Student: A methionine sits on a loop of the target, a bacterial DNA primase, next to a helix bearing a tyrosine and several acidic residues. How does our minibinder meet that site?

The target sequence is MGVFDEVKERVTAREVMERAGIVFNRNNMCRCPFHQDKTASMKVKPTDKKYFCFGCGENGDAIDFVAKYYNRSPREAAMQIADEFGIIYDSSVRSPPKPVRREKSPMQILEETKTKTYRVLSDYLHLLKEWERNFRPESMEKIDERYVEAVQNREKVEFQLDTLLWGTEDEKEAVIHDLGKGVEDIERRVREYRRNQGTVNHNRQRSCEAVH

The starting binder is QRRRERRKRRRERRKLRAYIEIFIERAKVLQKKKKELEEKGKNKKIIEMLKILLEFLFELIQIAEKEMDKLEQ

Tutor: Its first helix lies along the target helix carrying Y147, and its second covers the loop around target M140. All the structures and outcomes here are computed, with no experimental check. We compare each candidate with the parent, the best design so far.

Student: Take E65A. Binder E65 rests against target R136 and hydrogen-bonds to Y147. What happens with alanine?

Tutor: It scores below the parent. A65 still touches R136, and binder Q62 gains a hydrogen bond to the backbone of target P137. The bond to Y147 is gone, however, which probably explains the loss.

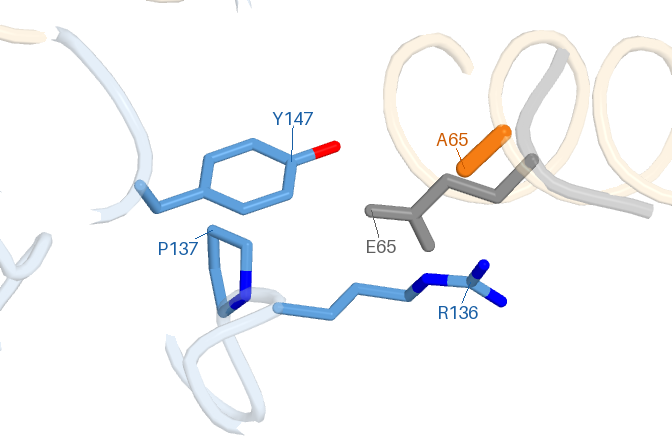
E65A is shown with target R136, P137 and Y147, the old side chain in gray, the new in orange and target residues in blue. Dashes in these pictures mark polar contacts in a single prediction; a bond that most other predictions lack is treated as absent in the text.

Student: What about E72R? Binder E72 only grazes target R154.

Tutor: Predicted affinity is lower. The arginine forms a salt bridge with target E132 but also lies near R136 and R154, whose repulsion may outweigh it.

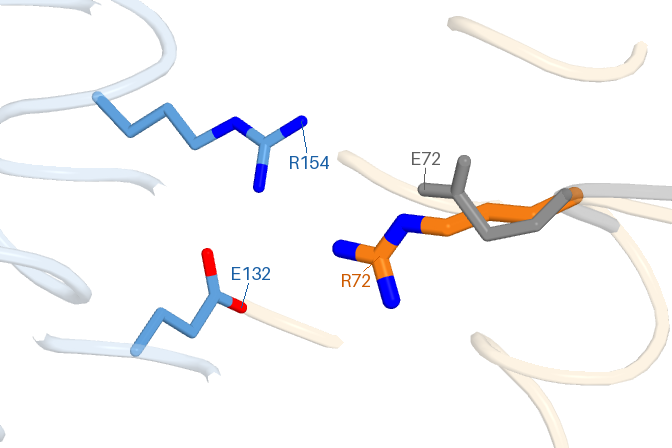
E72R is shown with target E132 and R154.

Student: Binder I24 nestles against target Y147 and V148. How does I24N fare?

Tutor: It scores far below the parent, and the binder has no reliable placement. A polar amide is probably a poor partner for those nonpolar surfaces.

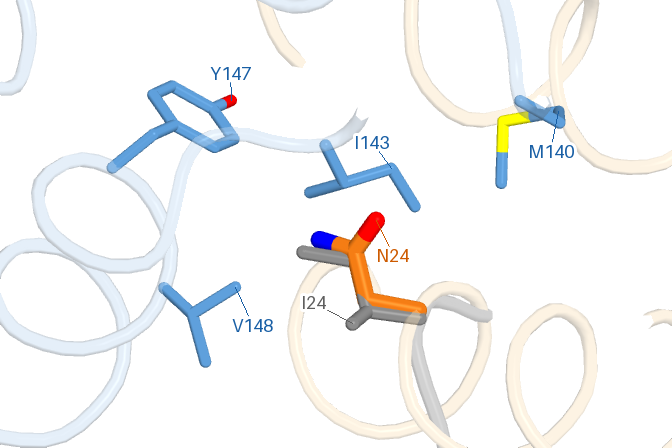
I24N is overlaid on the parent's pose beside target M140, I143, Y147 and V148.

Student: Consider R14E+E65D+M68F. R14 leans on target E155, E65 contacts R136 and Y147, and M68 brushes E132.

Tutor: Predicted affinity is much lower, with no dependable binding geometry. Binder E14 could repel target E155, and the shorter D65 might not reach Y147, but the mutations' effects can't be separated.

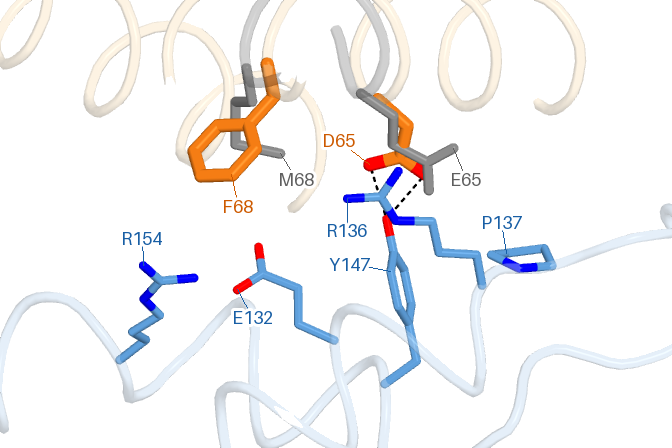
E65D+M68F is shown with target E132, R136, P137, Y147 and R154.

Student: And F58M+I61P+E72A? F58 covers the target loop from P137 to M140, I61 touches M140, and E72 is just within reach of R154.

Tutor: This candidate scores far below the parent, and its position is uncertain. Proline disrupts helices, so I61P is a plausible cause, though it isn't tested alone.

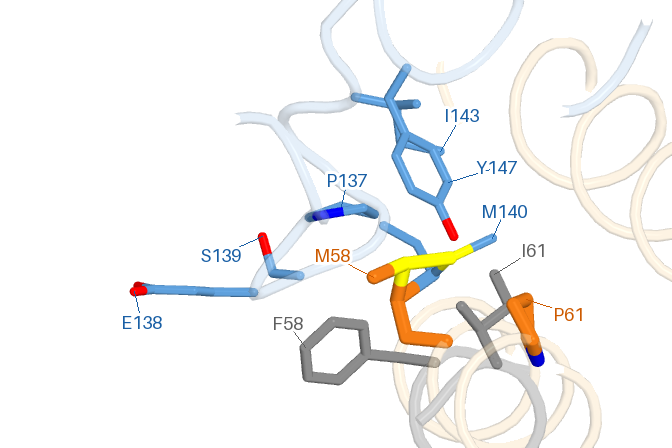
F58M+I61P is shown with target P137 through M140, I143 and Y147.

Student: How about R10K+I24F+E65Y? R10 forms a salt bridge with target D162, I24 meets Y147 and V148, and E65 meets R136 and Y147.

Tutor: Predicted affinity is far lower, and no trustworthy complex emerges. The added aromatic rings may crowd target Y147, but we can't single out one mutation.

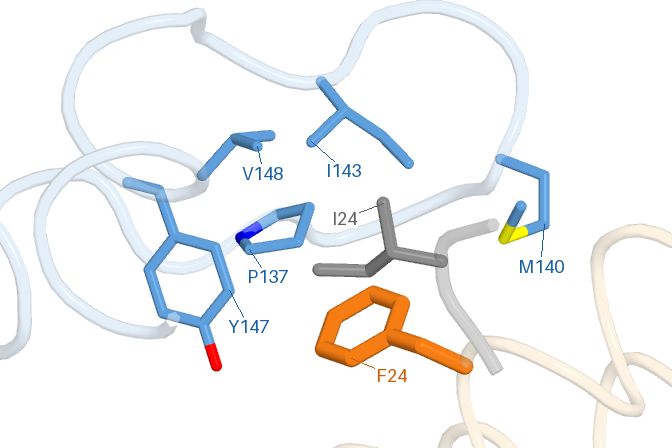
I24F is shown with target P137, M140, I143, Y147 and V148.

Student: Binder K28 makes a salt bridge with target E145. What does K28E do?

Tutor: It scores below the parent. E28 finds no lasting partner, and binder K34 and L54 lose their respective contacts with target E141 and M140. Turning attraction into repulsion likely loosens this end of the interface.

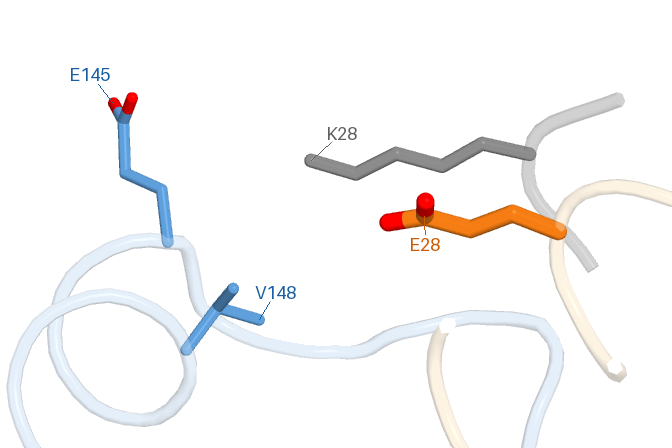
K28E is shown with target E145 and V148.

Student: Take R17W+I20N+E21K. R17 forms salt bridges with target E132 and E155 while lying against V151 and the like-charged R154. I20 touches Y147 and V151, and E21 touches Q152.

Tutor: Predicted affinity is much lower, leaving the binding mode unresolved. Tryptophan can't make those salt bridges, and asparagine offers less nonpolar surface than isoleucine. Either could matter, as could the charge reversal.

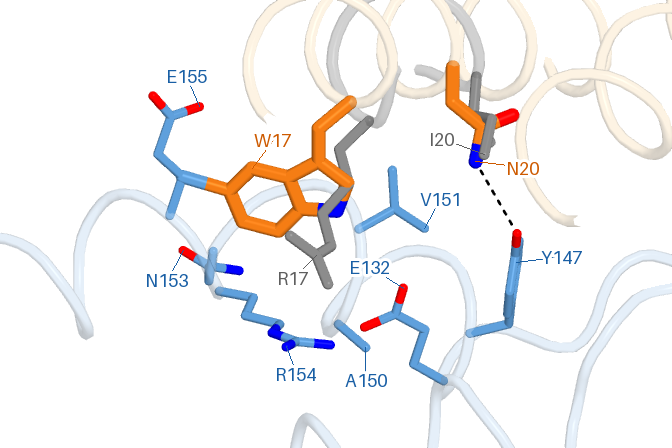
R17W+I20N is shown with target residues including E132, Y147, V151, R154 and E155.

Student: What about E21L, replacing the glutamate that rests against target Q152?

Tutor: It scores above the parent and takes its place. L21 keeps the Q152 contact and also reaches target V151. The glutamate had no salt bridge with the target to lose, and leucine probably suits the valine's nonpolar surface better.

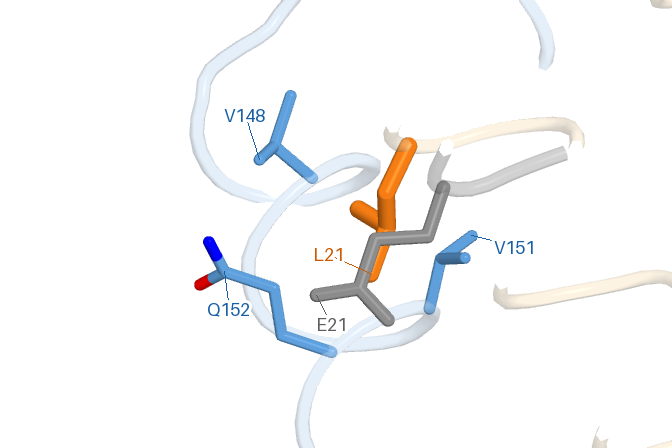
E21L is shown with target V148, V151 and Q152.

Student: And R10K alone, at the salt bridge with target D162?

Tutor: Predicted affinity is essentially unchanged, so the parent keeps R10. Lysine retains the D162 bridge and adds one to target E158. Either positive side chain seems adequate, which suggests that I24F, E65Y or both caused the earlier drop.

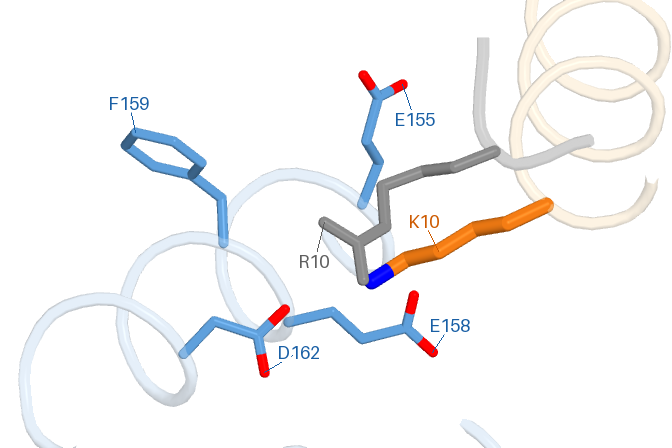
R10K is shown with target E155, E158, F159 and D162.

Student: Consider R17Y+I24K+E72H. In this parent, R17 bridges target E132 and E155, I24 contacts I143, Y147 and V148, and E72 forms a salt bridge with R154.

Tutor: It scores far below the parent, with no convincing fit to the target. It removes charged partners and puts lysine against a hydrophobic patch, and any of these changes might contribute.

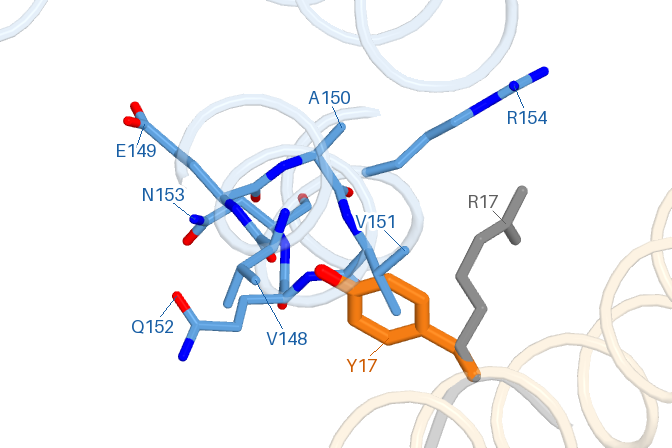
R17Y is overlaid on the parent's pose beside target V148 through R154.

Student: What does I24P do at that patch of target I143, Y147 and V148?

Tutor: Predicted affinity is far lower, and the binder can't be placed with confidence. Proline offers less side chain to fill the patch and may bend the first helix. Together with I24N, this suggests the position needs a sizeable hydrophobic residue compatible with a helix.

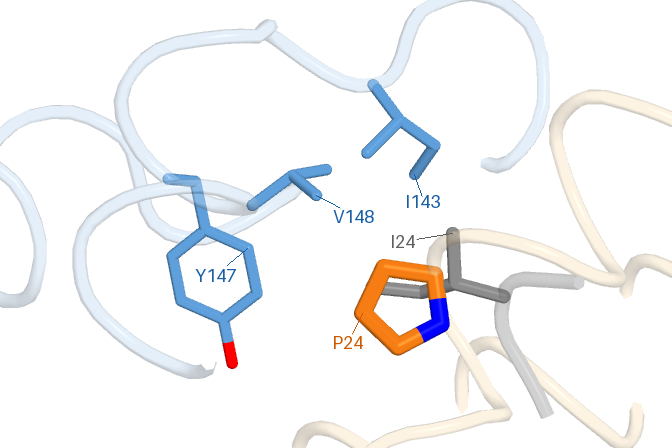
I24P is shown with target I143, Y147 and V148.

Student: Binder I61 touches target M140. How does I61L compare?

Tutor: Predicted affinity is higher, and this becomes the parent, carrying E21L+I61L. L61 reaches target P137 as well as M140. Binder A27 gains contact with M140 while L54 loses it. Leucine branches farther from the backbone than isoleucine, which may fit this loop better.

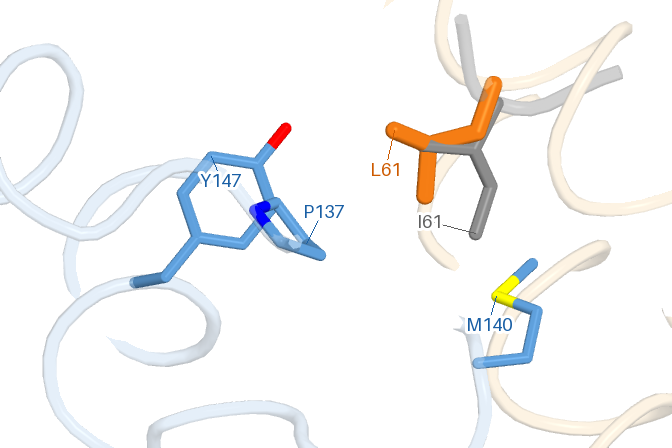
I61L is shown with target P137, M140 and Y147.

Student: Take R14M+Q31N+F58L. R14 now only skims target E155. Q31 hydrogen-bonds to the M140 backbone and touches E141, and F58 spans P137 to M140.

Tutor: The candidate scores above the parent, so all three mutations carry forward. M14 lies against target E155, N31 keeps both of glutamine's contacts, and L58 keeps P137, E138 and M140 but lets go of S139. Binder R10 gains contact with target F159, R13 with E155, and L54 with M140 again. The helices may settle more snugly, but no single mutation can take the credit.

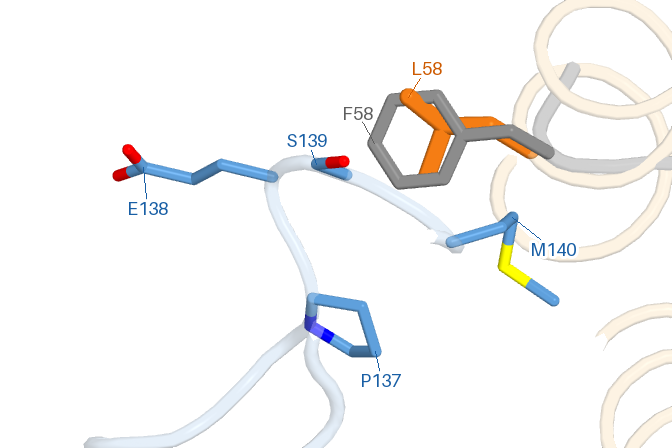
F58L is shown with target P137, E138, S139 and M140.

Student: What about A27S, where the binder's alanine touches target M140?

Tutor: It scores about level with the parent, so A27 stays. Serine keeps the M140 contact, and binder L54 picks up target E141. There seems to be room for either small side chain.

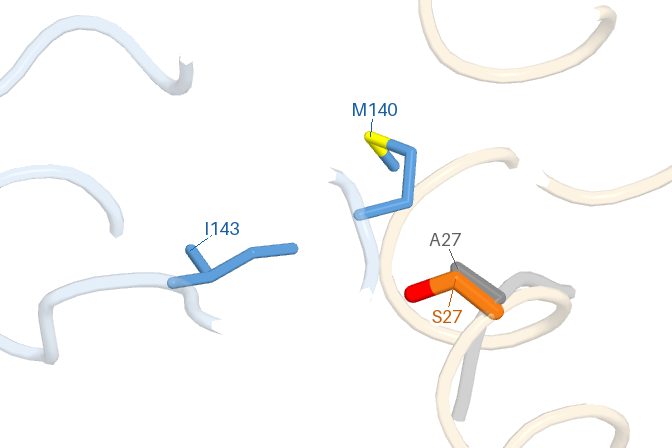
A27S is shown with target M140 and I143.

Student: Which design comes out best overall?

Tutor: The one carrying R14M+E21L+Q31N+F58L+I61L. It scores far above the starting binder, and its interface is predicted with confidence.

Its sequence is QRRRERRKRRRERMKLRAYILIFIERAKVLNKKKKELEEKGKNKKIIEMLKILLEFLLELLQIAEKEMDKLEQ

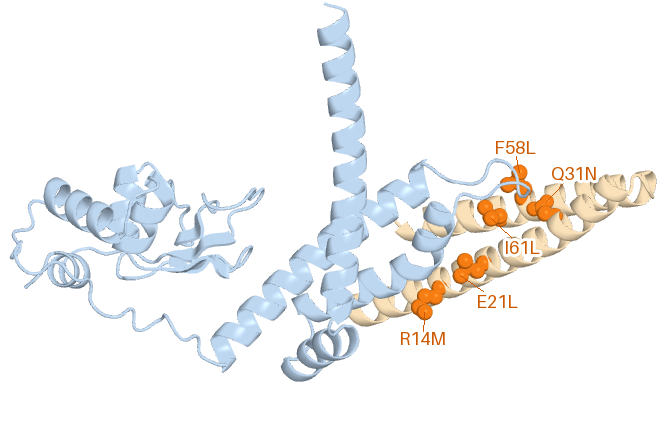
The final complex has the target in pale blue, the binder in pale orange and the side chains that differ from the start as orange spheres.

Student: So what does this target want from a binder?

Tutor: The predictions favor a hydrophobic center with matched charges around it. Binder I20, L21 and I24 cover the target surface formed by I143, Y147, V148 and V151. Leucines at binder 54, 57, 58 and 61 gather around target M140, with a small residue at 27 and an amide at 31 bonding to the loop's backbone.

Around that center, they favor arginine or lysine at binder 10 for target D162, and lysine over glutamate at 28, near E145. Glutamate is favored at binder 65 for target R136 and Y147, and at 72 for R154. The final model also pairs binder R13 with target E155 and E158, R17 with E132 and E155, K34 with E141, and D69 with R136, though no candidate tests those residues singly.

The predictions argue against asparagine or proline at binder 24, removing the hydrogen bond at 65, and reversing the charge at 28 or 72. Aromatics at 17, 24 or 65 and proline at 61 also look risky, but that evidence comes only from combined mutations.